Biochemist: The target is the YlxP-like protein from Atopostipes.

Target sequence: MELIGIEVYIRFHYIESLKDKRRIVKSILDKTRHKYQISTAEVDYQDSLKEASLGFGMVTNNRQHAETILQKVINFIDTQSEVEIFKIEWVEA

Starting minibinder: SALDRILGEFERRVEKLIAKGELRAMDLIFLAAAANHEFQKLLARSSPEEREEYERRFEETIDRVVKRFGAARAEQRRRREEEGEGDD

Predicted structure:
Amino acid sequence: MELIGIEVYIRFHYIESLKDKRRIVKSILDKTRHKYQISTAEVDYQDSLKEASLGFGMVTNNRQHAETILQKVINFIDTQSEVEIFKIEWVEA
Amino acid sequence: SALDRILGEFERRVEKLIAKGELRAMDLIFLAAAANHEFQKLLARSSPEEREEYERRFEETIDRVVKRFGAARAEQRRRREEEGEGDD
């Protein structure tokens, strides 16, 4: 059993309130958690209108399958027009 | 209950990180992933009627504990800045 995850750093386009930012972040985190049964959270920059850091983690006994799931998470975020990914870190425990 | 044990263990481990001052974001995520792994096993053996309440409780606890961890990080940052300015 291994713990594997990613930290995904995003920028927001045309956001004027933290309320709008939080709505977008919650949507991304809730959808990915529900679809892939993974842990998700906003892990940094909570008070920034410009950026957020999102964490995604899972327990696995098949590392390549877990990497496929986390790549699908990256791809999902990349399709969201409100945000732009600018950094991705793969992390292991 | 099984849910109470899962949630309690997650919170206990996060409080241990806070007490040690080891406030790395991905350590929190990995603890949450371990809790979610046990939670998914519980959901798989739960009735449809139970699942909605269990998911609500799980999400509420995760959100509360994540907020608690973030507050601890902010406090640690303030203390380190104060020590650097005030002591030297």

Structural biologist: Every structure and binding outcome here is predicted by a model, not measured.

Biochemist: The first variant is A25M/M26Y, in the binder's second helix. A25 rests against target V43, and M26 against G5 and V91. What happens?

Structural biologist: It scores far below the starting design, which remains the parent. The model cannot place it reliably. The added bulk may crowd the target's strands, but I can't say which mutation is responsible.

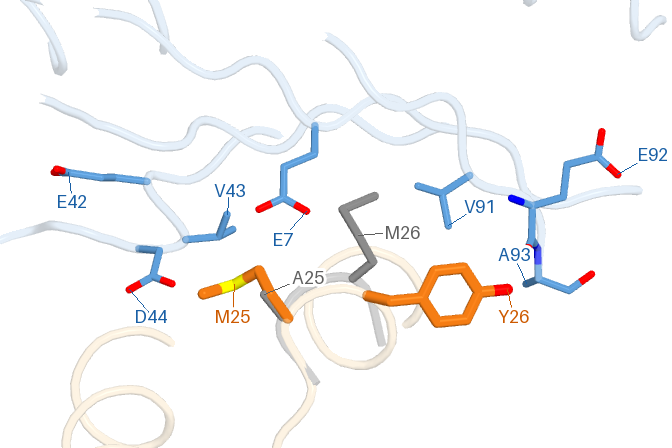
A25M/M26Y laid onto the parent's pose near target V43 and V91, with old side chains gray, new ones orange and target residues blue. In every panel, a dashed line is a polar contact in that particular model; the text follows the consensus of the predictions, so the two can differ.

Biochemist: Binder I29 lies against target V43, G55 and F56. How does I29W fare?

Structural biologist: Far below the parent, with no dependable pose. Glycine has no side chain, so G55 probably leaves a shallow hollow that accommodates isoleucine but not a broad indole ring.

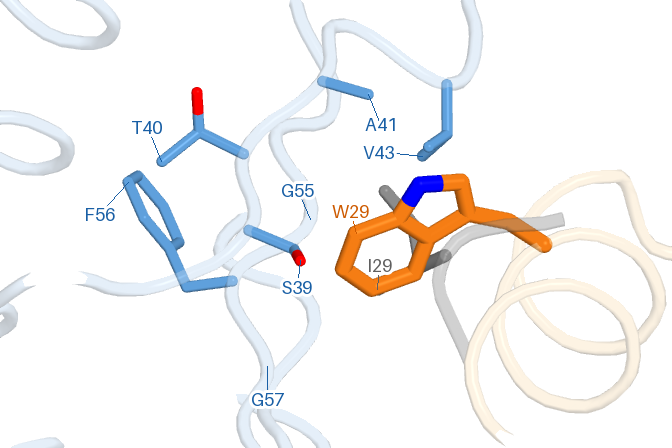
I29W with target V43, G55 and F56.

Biochemist: What about F30W? The binder's phenylalanine touches target L3, I4, V91, E92 and A93.

Structural biologist: That scores below the parent. Tryptophan keeps L3, E92 and A93 but loses I4 and V91, and binder A33 loses its backbone hydrogen bond to target S39. The larger ring seems to seat less well and may shift the helix.

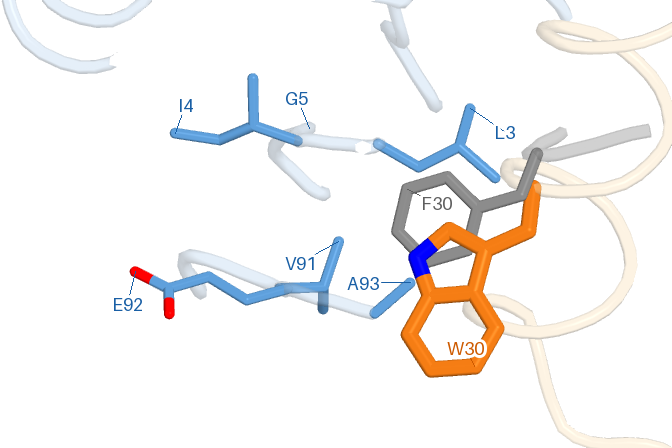
F30W with target L3, I4, V91, E92 and A93.

Biochemist: M26L/F30Y changes that ring along with the methionine beside target G5 and V91. Where does it land?

Structural biologist: Below the parent, and its placement is uncertain. Leucine's branching might fit poorly, or tyrosine's hydroxyl might lack a partner. This variant doesn't separate the two.

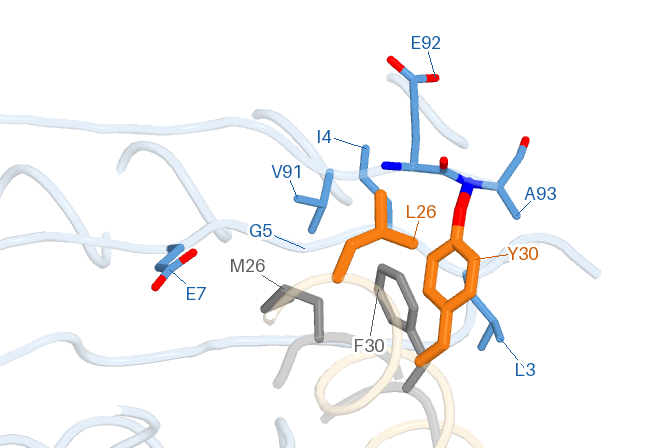
M26L/F30Y with target L3, I4, G5 and V91.

Biochemist: Binder A33 nestles against target G57 and M58, with its backbone bonded to S39. What does A33E do?

Structural biologist: The variant scores far below the parent, and no convincing complex emerges. The helix likely approaches too closely here to fit a longer side chain, and burying a charge would add to the cost.

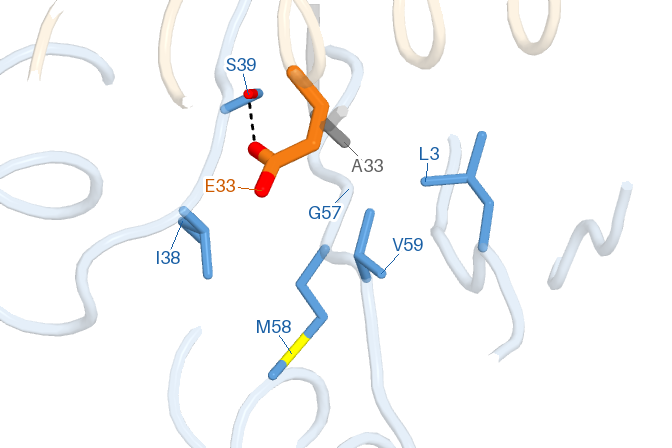
A33E with target S39, G57 and M58.

Biochemist: Back to the binder's ring between target L3 and V91: how about F30N?

Structural biologist: It falls far below the parent and has no trustworthy pose. A small polar amide presumably cannot cover this largely hydrophobic patch. Phenylalanine appears to have both the size and the character it needs.

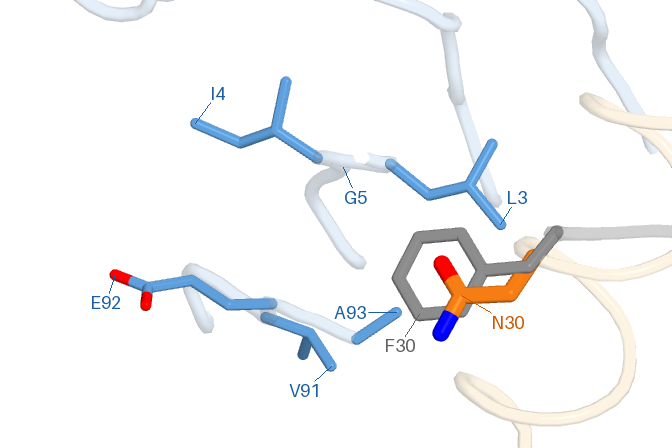
F30N with target L3, I4, V91 and A93.

Biochemist: And A33L, replacing the binder's methyl group next to target G57 and M58?

Structural biologist: This also scores far below the parent, without a reliable placement. Leucine is uncharged, so the problem it shares with glutamate is probably size.

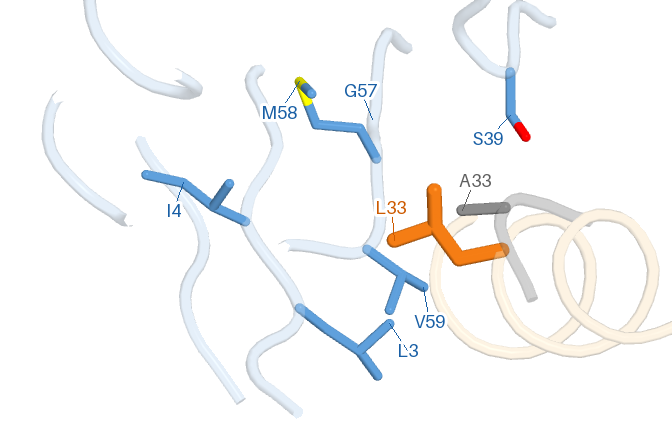
A33L with target S39, G57 and M58.

Biochemist: Next is A25S/N36Q. Binder A25 touches target V43, and N36 hydrogen-bonds to the backbone of target Q37.

Structural biologist: The pair scores above the parent and takes its place. S25 keeps V43 and adds a hydrogen bond to target E7. Q36 gives up the backbone bond but lies along target R33, Q37, I38 and S39. Either the new polar partner or the broader contact could account for the gain.

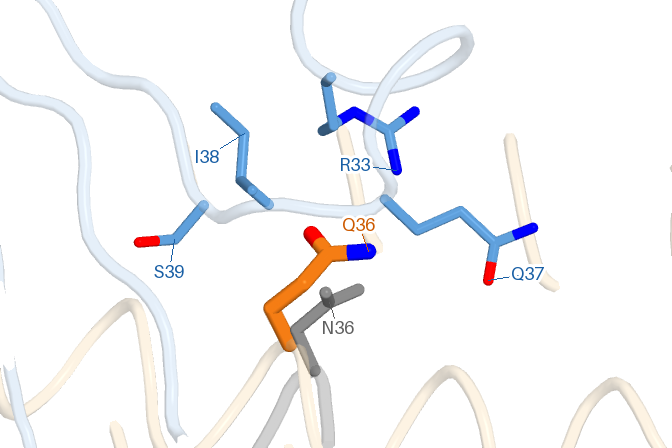
N36Q with target R33, Q37, I38 and S39.

Biochemist: In the binder's third helix, E55 forms a salt bridge with target R33. What comes of E55Q?

Structural biologist: It scores below the new parent. The glutamine only grazes target H34, and the salt bridge is gone. Binder E59 no longer sits near the like-charged target D30, but any relief is evidently insufficient. Glutamine has nearly glutamate's shape, so the charge probably matters.

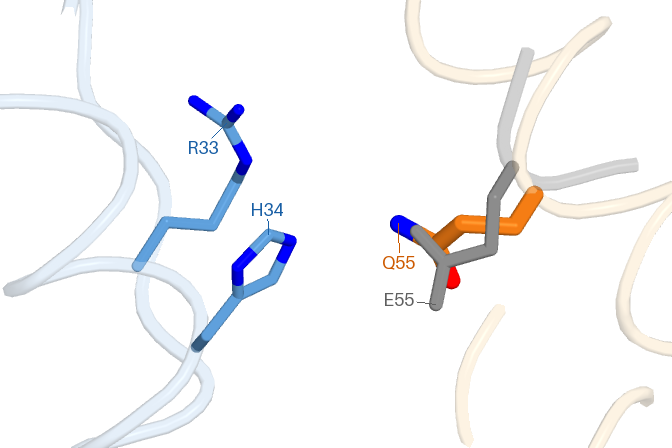
E55Q with target R33 and H34.

Biochemist: Binder H37, in the second helix, leans on target V59. How does H37Y compare?

Structural biologist: It scores above the parent and is carried forward. Tyrosine retains V59 and also reaches target M1. The larger aromatic ring plausibly covers these hydrophobic side chains better.

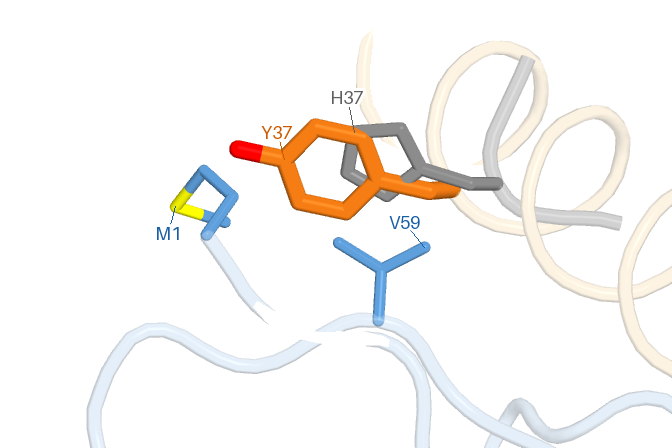
H37Y with target M1 and V59.

Biochemist: What of A33R, at the binder alanine facing target G57 and M58?

Structural biologist: Far below the parent, and the model settles on no firm arrangement. Negative, neutral and positive replacements have all fared poorly here, which points to a lack of room.

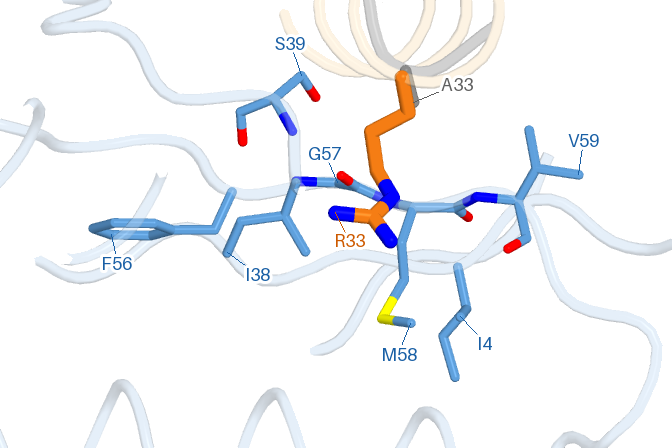
A33R laid onto the parent's pose, with target S39, G57 and M58.

Biochemist: In this parent, binder I29 contacts target A41, V43, G55 and F56, and its backbone bonds to S39. What does I29V give?

Structural biologist: A variant that scores below the parent. Valine keeps the backbone bond, G55 and F56, but loses A41 and V43. Binder F30 picks up target G5, apparently without compensating. Valine seems to underfill a space that tryptophan overfills.

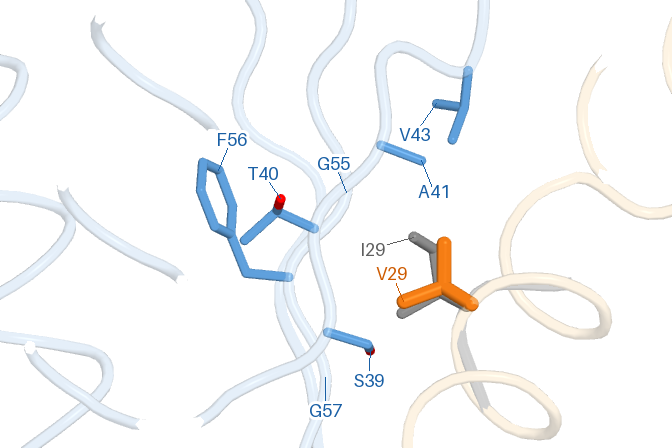
I29V with target A41, V43, G55 and F56.

Biochemist: Now Y37R, where the binder's tyrosine covers target M1 and V59.

Structural biologist: It scores far below the parent. Arginine touches the same residues, so the contacts alone don't explain the drop. Perhaps a flexible, charged side chain suits this hydrophobic spot less than a ring does.

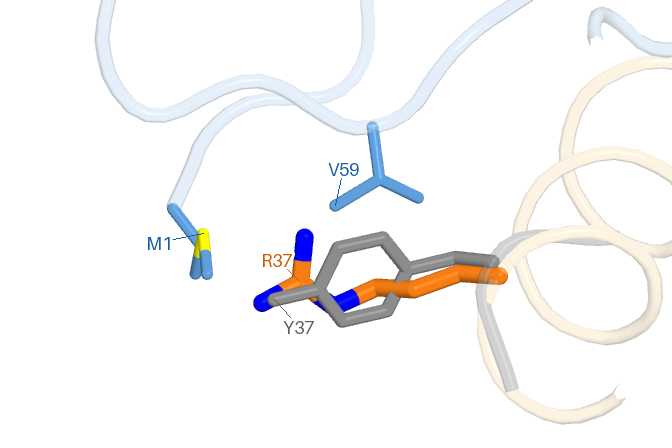
Y37R with target M1 and V59.

Biochemist: Binder E59 makes a salt bridge with target R33 but also sits close to the negative target D30. How does E59Q do?

Structural biologist: That one ends up far below the parent. Glutamine still touches R33 and hydrogen-bonds to it, but the ionic pairing is lost. I infer that attraction to this basic part of the target outweighs repulsion from D30.

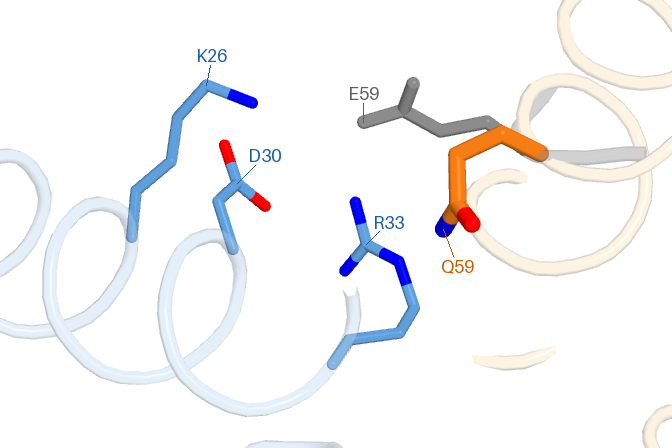
E59Q with target K26, D30 and R33.

Biochemist: Binder A34, in the second helix, only brushes target V59. What happens with A34L?

Structural biologist: It scores above the parent and becomes the new one. Leucine settles against target L3 and V59, probably filling hydrophobic space that alanine leaves open. Unlike its neighbor at binder position 33, this site appears to have room.

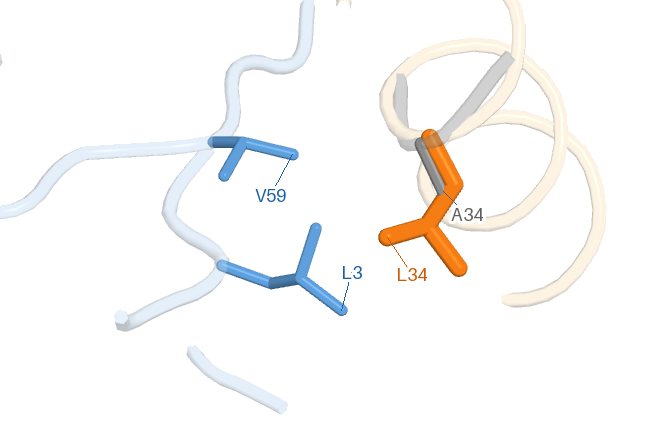
A34L with target L3 and V59.

Biochemist: Binder S25 hydrogen-bonds to target E7 and touches V43. How about S25K?

Structural biologist: This scores above the parent and is kept. Lysine maintains the V43 contact, forms salt bridges with target E7 and D44, and hydrogen-bonds to Y9, although binder L34 loses touch with target V59. A long, positive side chain likely suits these acidic neighbors. It also suggests that length at position 25 was not, by itself, the trouble with A25M/M26Y.

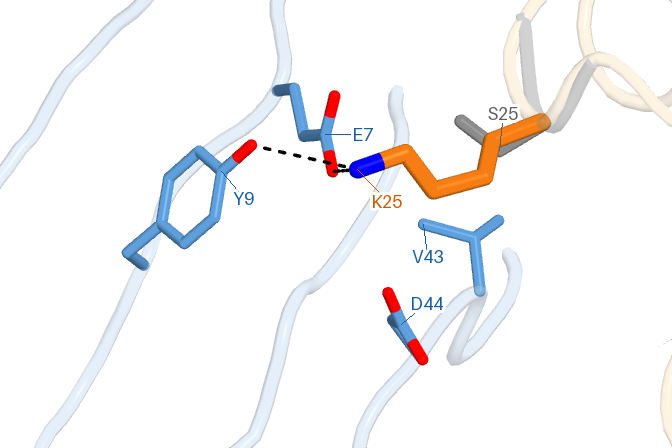
S25K with target E7, Y9, V43 and D44.

Biochemist: Which design is best overall?

Structural biologist: That last variant, which is A25K/A34L/N36Q/H37Y relative to the start. It scores far above the starting design, and its predicted interface is confident.

Final sequence: SALDRILGEFERRVEKLIAKGELRKMDLIFLAALAQYEFQKLLARSSPEEREEYERRFEETIDRVVKRFGAARAEQRRRREEEGEGDD

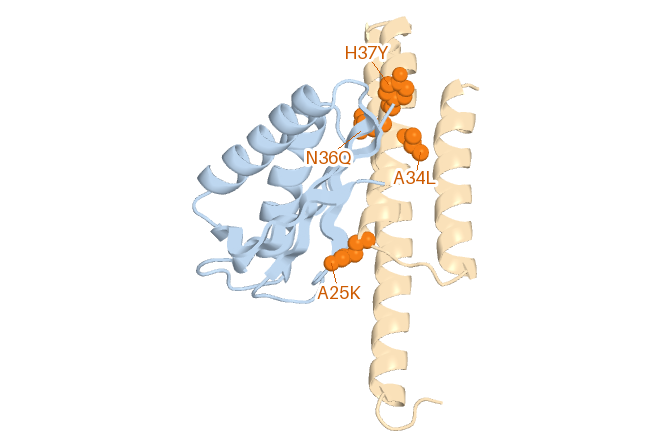
The final complex, with the target pale blue, the binder pale orange and side chains that differ from the start as orange spheres.

Biochemist: So what does this target want from a binder?

Structural biologist: The predictions favor a helix fitted closely against the target's strands. At its center, the binder needs isoleucine at 29 over target G55 and F56, phenylalanine at 30 between L3 and V91, and a small alanine at 33 against G57. Binder M26 belongs to this core too, though it is never changed alone.

Around that core, they favor leucine at binder position 34 beside target L3, tyrosine at 37 over M1 and V59, and lysine at 25 toward E7 and D44. Binder Q36 is compatible, but its own contribution is unresolved.

On the third helix, they favor negative charges at binder E55 and E59, facing target R33 and, for E59, also K26. Binder V66 meets target A41, and R73 and R77 pair with target D44, though no variant tests these.

The changes they disfavor in the binder are enlarging position 33, making 29 larger or smaller, replacing the phenylalanine at 30, putting arginine at 37 and neutralizing either of those glutamates.